# Fitting a nanobody to an NAD-dependent DNA ligase

The site on this target, an NAD-dependent DNA ligase from Bacillales, mixes oily and aromatic side chains with acidic ones. A binder has to cover the nonpolar surface without cutting charged groups off from water and leaving them unpartnered. All structures and outcomes here are computed; none comes from measurement.

Target sequence: MINKDNSEIIFFSDPVENLTHPFYKKQIVFTGALSTMTRSEASKQVKAYGGYLQGAVTQHTDFVVLGNKRRGISAKQHKAEQLIREGQDIQILIEDDFLWLISIPKKDDK

Starting nanobody: QVQLVETGGGLVQPGGSLRLSCTASGFTVRDEFMTWYRQAPGKQRELVAVIFRYGTRTNYTDSVRGRFTISRDNTKNMVYLQMNSLKPEDTAVYYCNVPRGDSWGQGTQVTVSS

Structure prediction before any mutation:
Amino acid sequence: MINKDNSEIIFFSDPVENLTHPFYKKQIVFTGALSTMTRSEASKQVKAYGGYLQGAVTQHTDFVVLGNKRRGISAKQHKAEQLIREGQDIQILIEDDFLWLISIPKKDDK
Amino acid sequence: QVQLVETGGGLVQPGGSLRLSCTASGFTVRDEFMTWYRQAPGKQRELVAVIFRYGTRTNYTDSVRGRFTISRDNTKNMVYLQMNSLKPEDTAVYYCNVPRGDSWGQGTQVTVSS
């Protein structure tokens, strides 16, 4: 919590301008409970940046987000690691990576 | 004791190239989400490029896409920003940063001027 000031989290309602957010038009899977927010809130953040949520990891998955409250390596993480070894372009993110991505400052629009 | 030291800035003519280096200590760049930011006089600091932990996946702000390349050398614990086709609008102080830490270097000045 101390490393993650809520005032620095930027909610993007529409990622349309010249800002290309890393989640834009990307397929995201969550595994394990997040320590900082609910799955529902995390999902809303992804959708706000133009990302798409998946319930399972596939060869089309772009990001797999690991919640800090996960116990060991989940089936989703194992699948992602398998696909990565097979050459798929999948990025595993820890919860802190996710928090940073949804906190990227928006261009000054005032 | 996380430290980031940027080098490689300078004065260059439009269309020129520079390679910035970021030397990291106190952590391993392979294990981190690493970024470059820049700040022009009188402007807010803006994200330029990111390289994701453990791999080579990258992303760029639109104004530099196709011209700039972020990379890392895990054996030297360094991150680079190769800047090609430089424009006067790229004039700024450039900073590398590790978002997980609250640590910034002193930055390195890049000036693109004829």

Numbering runs sequentially along each chain, not by an antibody scheme. Each mutant is built on, and compared with, the best design so far, called the current lead.

## CDR1 and the target helix

What happens with threonine in place of Phe33, a CDR1 residue that rests against the target's helical Trp100 and Leu101? The mutant is a far better predicted binder and becomes the current lead. Thr33 hydrogen-bonds to target Asp97 and the pose shifts, letting binder Tyr37 hydrogen-bond to target Trp100 and binder Asp62 reach target Thr20. A small hydroxyl side chain probably suits this spot beside a carboxylate, and removing the ring may let the nanobody settle differently.

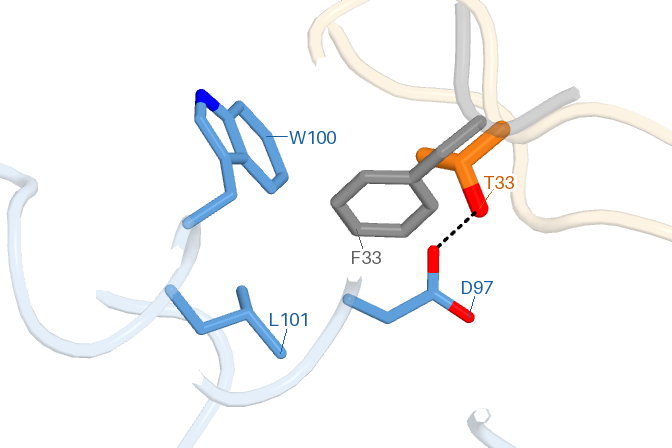
Threonine (orange) in place of Phe33 (gray), with target Asp97, Trp100 and Leu101 (blue). These views use one predicted model apiece and draw its polar contacts as dashes; the discussion ignores those that don't recur across predictions.

## CDR2 and neighboring contacts

Binder Phe52 in CDR2 lies against target Pro22, Phe63, Gln91, Leu93 and Leu101. How does isoleucine fare in its place? It ranks far lower, and no reliable pose emerges. Isoleucine is just as oily, so the likely problem is that a shorter, branched side chain cannot span this patch.

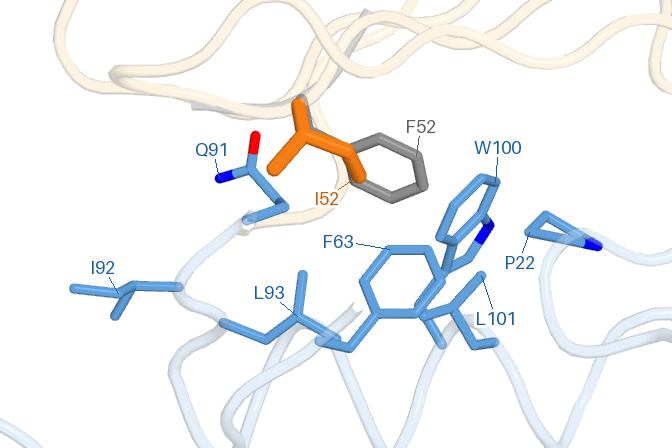
Isoleucine in place of Phe52, laid onto the earlier pose, with target Pro22, Phe63, Leu93 and Leu101.

What about methionine in place of Asn59, which touches target Pro22 from CDR2? The calculation disfavors it. Met59 still meets that proline, but binder Phe52 loses it, binder Arg57 packs less closely with target Asp62, and binder Asp62 leaves target Thr20. The longer chain seems to disturb its neighbors without adding a partner.

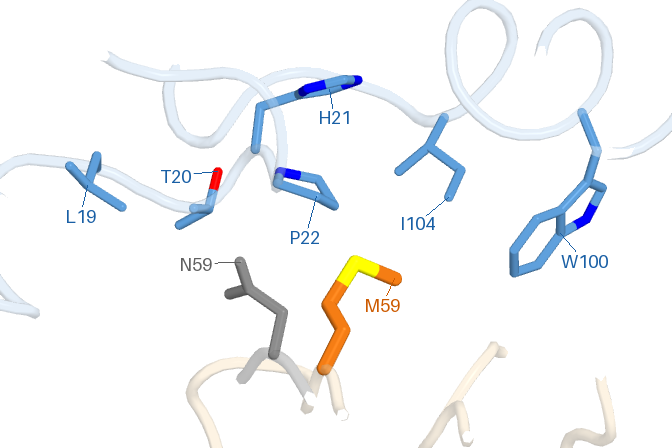
Methionine in place of Asn59, near target Thr20, His21 and Pro22.

Binder Thr35 touches target Trp100, and Asn59 touches target Pro22. What follows from arginine in place of Thr35 together with tyrosine in place of Asn59? This is a much poorer predicted binder, with no dependable pose. Both side chains grow and could crowd the interface, but their effects cannot be separated.

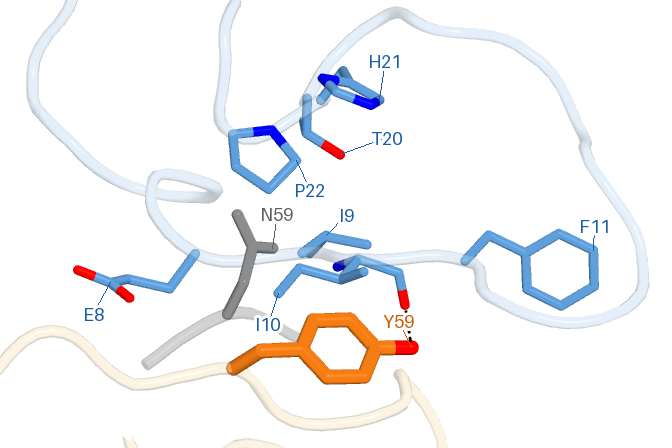
Tyrosine in place of Asn59, near target Phe11, Thr20, His21 and Pro22.

How does leucine do in place of Phe52, on the patch around target Pro22, Phe63 and Leu93? The mutant ranks far lower and cannot be placed with confidence. Moving the branch point does not help, which suggests that the patch needs the breadth of a flat ring.

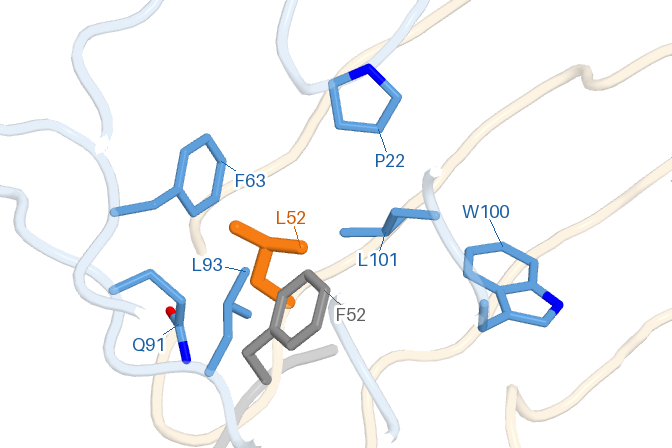
Leucine in place of Phe52, with target Pro22, Phe63, Leu93 and Leu101.

What if glycine in place of Asn59, which meets target Pro22, is paired with arginine in place of Pro99, a CDR3 residue against target Trp100? The pair is strongly disfavored, and its pose is uncertain. Glycine removes a side chain while arginine brings a long, charged one to an aromatic surface; either could be responsible.

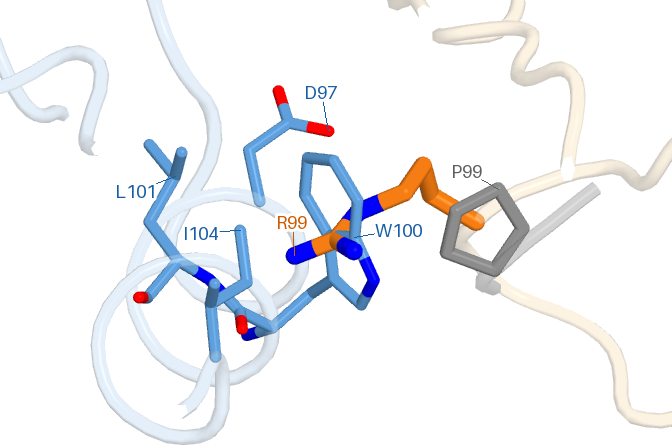
Arginine in place of Pro99, laid onto the earlier pose, with target Asp97, Trp100 and Leu101.

Binder Arg57 in CDR2 forms salt bridges with target Asp62 and Asp89, hydrogen-bonds to the latter's backbone and lies along target Phe63 and Gln91, though close to the like charge of target Lys26. What does histidine do in its place? It makes a poorer predicted binder. In a shifted pose, His57 hydrogen-bonds to target Asp89 and touches Gln91, but the salt bridges are gone and binder Phe52 leaves target Phe63. Pairing with the acids apparently outweighs any repulsion from the lysine.

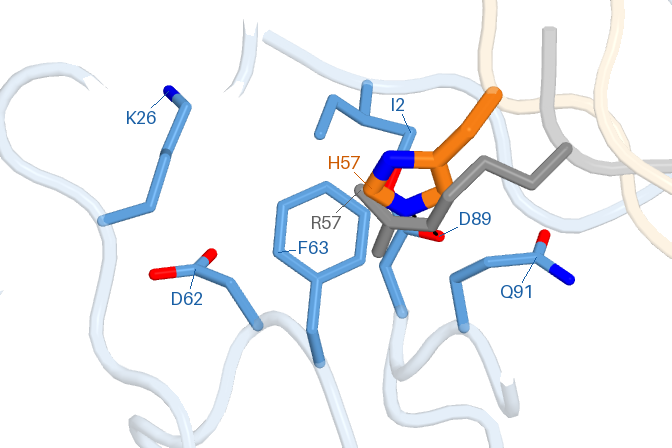
Histidine in place of Arg57, with target Lys26, Asp62, Asp89 and Gln91.

## CDR3 and CDR2 around target Trp100

What comes of valine in place of Pro99, which leans on target Trp100? This mutant ranks higher and takes over as the current lead. Val99 keeps the tryptophan contact, and as the pose shifts, binder Arg100 gains a salt bridge to target Asp96 and settles against target Leu99 and Trp100. Some packing is lost at binder Phe52, Arg57 and Asp62. Releasing proline's backbone constraint may allow CDR3 to bring its next residue to the helix.

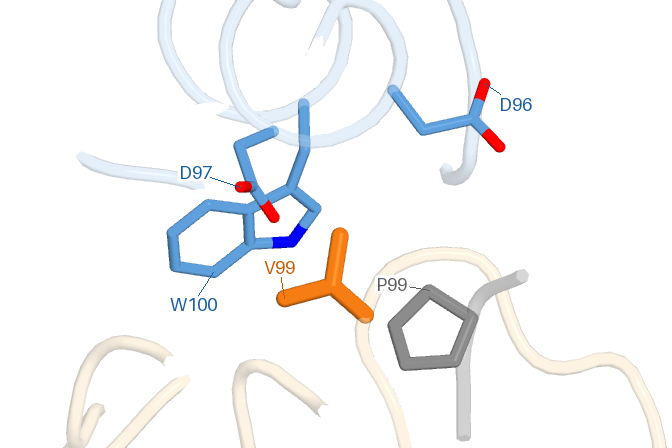
Valine in place of Pro99, with target Asp96, Asp97 and Trp100.

Binder Arg53 in CDR2 makes a salt bridge with target Asp97, packs against it and Ile94, and hydrogen-bonds through its backbone to target Gln91. How is valine received in its place? The calculation heavily disfavors it and finds no convincing pose. Valine offers neither charge nor reach, both of which probably help anchor the loop.

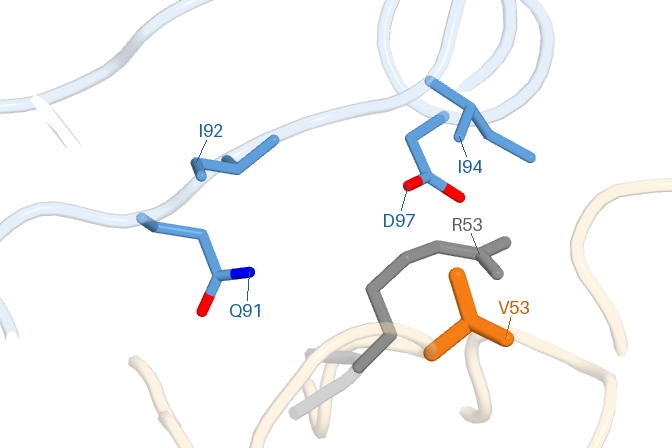
Valine in place of Arg53, with target Gln91, Ile94 and Asp97.

What is the effect of phenylalanine in place of Val50, a CDR2 residue touching target Trp100? The ranking is about the same, so the current lead keeps valine. The ring additionally reaches target Pro22 and Leu101, and a shift in pose restores the packing of binder Phe52 on target Phe63 and binder Arg57 on target Asp62. These added contacts do not explain the flat result.

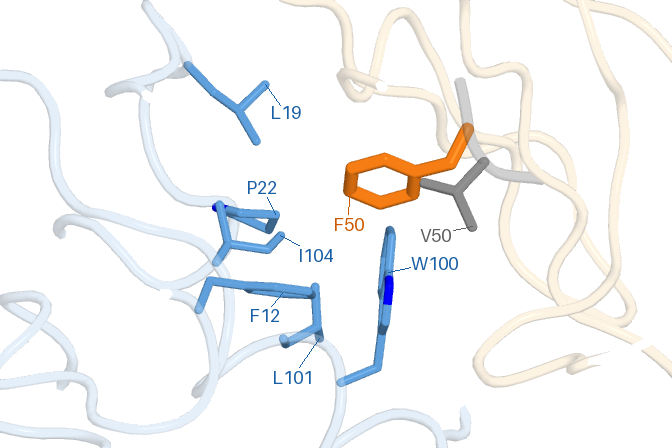
Phenylalanine in place of Val50, with target Pro22, Trp100 and Leu101.

Suppose phenylalanine in place of Val50, beside target Trp100, comes with phenylalanine in place of Arg100, which lies on target Leu99 and Trp100 and pairs with Asp96. What then? The double mutant is a better predicted binder, and both edits enter the current lead. The pose shifts, Phe50 makes the same contacts as when tried alone, and binder Phe100 covers target Asp96, Leu99, Trp100 and Lys106. Since Phe50 alone changed little, the gain points to Phe100, at least in its company. Covering this helix face with a ring may be worth more than an exposed salt bridge.

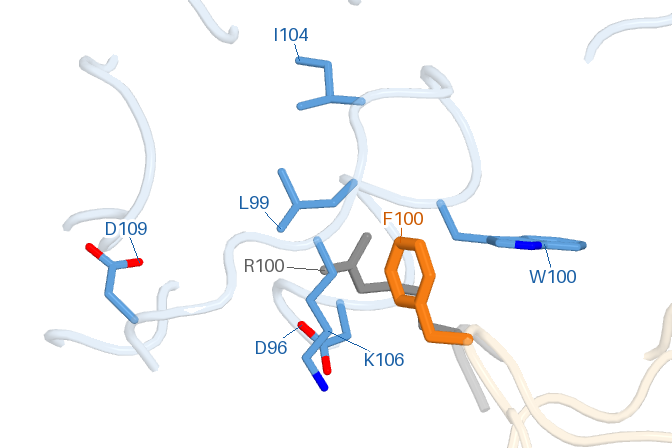
Phenylalanine in place of Arg100, with target Asp96, Leu99, Trp100 and Lys106.

Binder Tyr54 has no lasting contact with the target, while binder Phe100 covers target Asp96, Leu99, Trp100 and Lys106. What results from glycine in place of Tyr54 plus arginine in place of Phe100? The mutant ranks lower. In the altered pose, Gly54 also stays clear of the target, and Arg100 regains its salt bridge to target Asp96 but misses Lys106. That fits a preference for the ring, although glycine may also loosen CDR2.

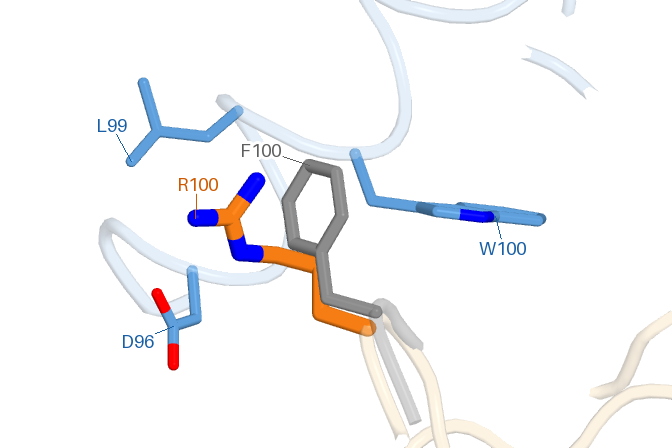
Arginine in place of Phe100, with the old binder laid onto the new pose, beside target Asp96, Leu99 and Trp100.

## The nonpolar patch and its acidic borders

How does proline perform in place of Phe52, which spans target Pro22, Phe63, Gln91, Leu93 and Leu101? Predicted binding is far poorer, with no trustworthy pose. Like isoleucine and leucine, proline lacks the broad aromatic face, and it may distort the backbone too.

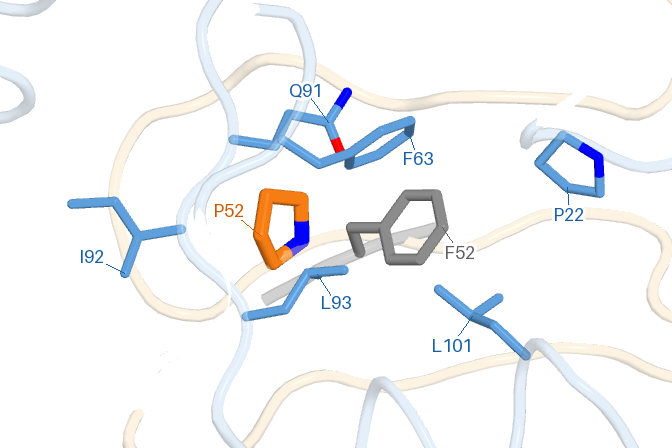
Proline in place of Phe52, with target Pro22, Phe63, Leu93 and Leu101.

What about proline in place of Arg53, the partner of target Gln91, Ile94 and Asp97? It ranks much lower. The backbone hydrogen bond to target Gln91 survives, but the salt bridge and side-chain packing vanish. Taken with the valine result, this suggests that the arginine side chain itself matters.

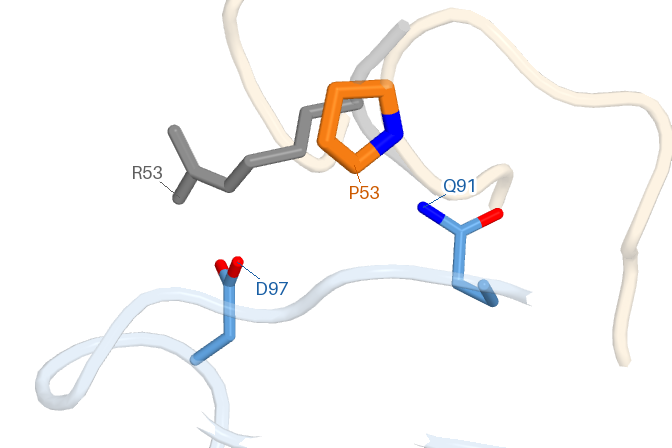
Proline in place of Arg53, with the old binder laid onto the new pose, beside target Gln91 and Asp97.

Binder Phe50 sits among target Pro22, Trp100 and Leu101. What does isoleucine do in its place? The mutant is strongly disfavored and has no well-defined pose. Size alone is a poor explanation, because the smaller valine served in earlier leads. The position may have become more demanding once binder Phe100 arrived, but the contacts do not settle this.

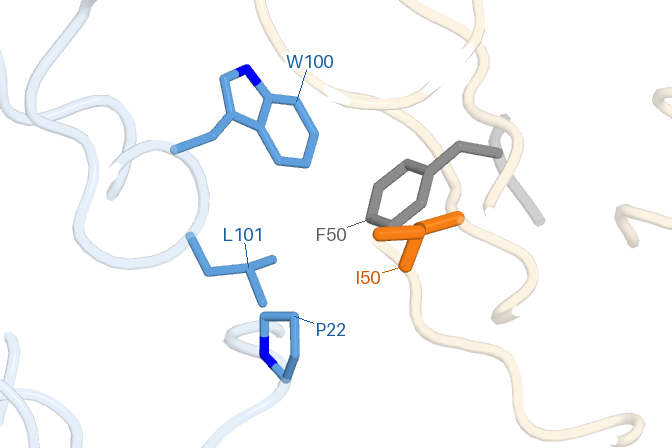
Isoleucine in place of Phe50, with target Pro22, Trp100 and Leu101.

How does isoleucine compare in place of Val99, against target Trp100? The two rank about equally, and Val99 stays. Ile99 also touches target Asp96 and Asp97, and binder Leu47 reaches target Ile104. An extra nonpolar carbon beside acidic residues probably offers little.

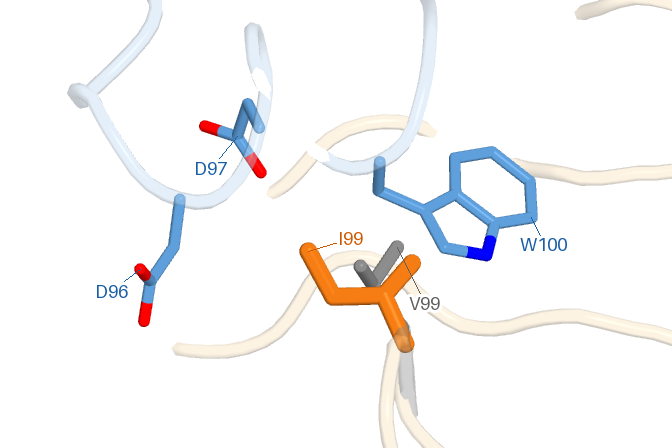
Isoleucine in place of Val99, with target Asp96, Asp97 and Trp100.

What happens with tyrosine in place of Arg57, which bridges target Asp62 and Asp89 and lies on Phe63? The result is a poorer predicted binder. Tyr57 rests on target Pro22 instead, while binder Phe50 loses that proline and binder Arg53 packs less closely with target Asp97. As with histidine, a ring seems unable to replace a long positive side chain between the acids.

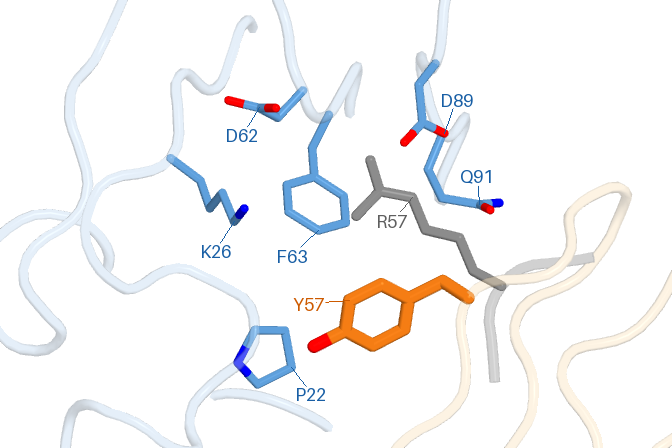
Tyrosine in place of Arg57, with target Pro22, Asp62, Phe63 and Asp89.

And aspartate in place of Phe50, among target Pro22, Trp100 and Leu101? This mutant ranks far lower. Asp50 finds no steady partner, the pose moves, and binder Arg53 loses its packing against target Asp97. Burying a carboxylate among nonpolar side chains would probably cost too much in lost hydration.

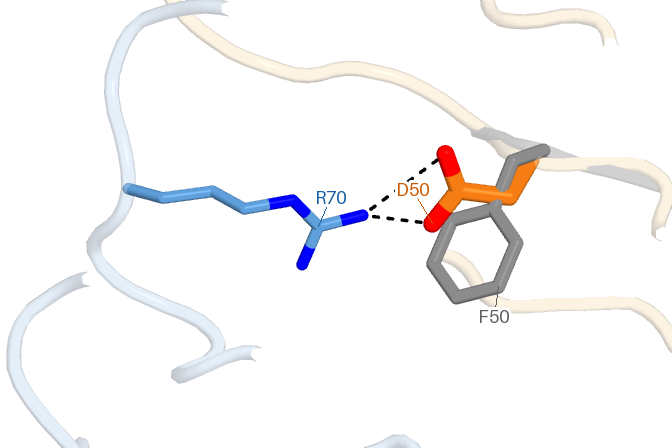
Aspartate in place of Phe50, with the old binder laid onto the new pose and target Arg70 drawn.

## The whole interface

The best design carries Thr33, Phe50, Val99 and Phe100. It is a far better predicted binder than the starting nanobody, and its interface is modelled with confidence.

Final sequence: QVQLVETGGGLVQPGGSLRLSCTASGFTVRDETMTWYRQAPGKQRELVAFIFRYGTRTNYTDSVRGRFTISRDNTKNMVYLQMNSLKPEDTAVYYCNVVFGDSWGQGTQVTVSS

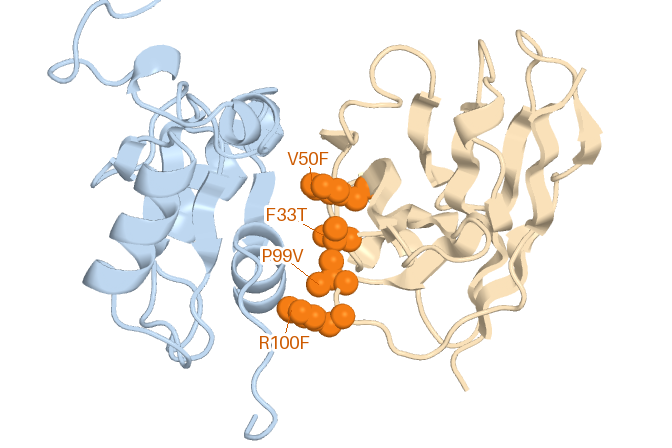
The final complex, with the target pale blue, the binder pale orange and the side chains that differ from the start as orange spheres.

The predictions favor a binder that surrounds target Trp100 with compatible side chains: Thr35, Leu47, phenylalanine at 50, valine or isoleucine at 99, and phenylalanine at 100. Binder Phe52 spreads its ring over the adjoining patch of target Pro22, Phe63, Leu93 and Leu101. The acidic borders call for polar partners, with binder Thr33 and Arg53 at target Asp97, and binder Arg57 between target Asp62 and Asp89.

The calculation disfavors aliphatic replacements for binder Phe52, loss of either Arg53 or Arg57, isoleucine or aspartate in place of Phe50, and methionine in place of Asn59. A return to phenylalanine at 33 would likely give up a large predicted gain. Arginine at 35 or 99 is suspect, though each was tried only alongside another edit.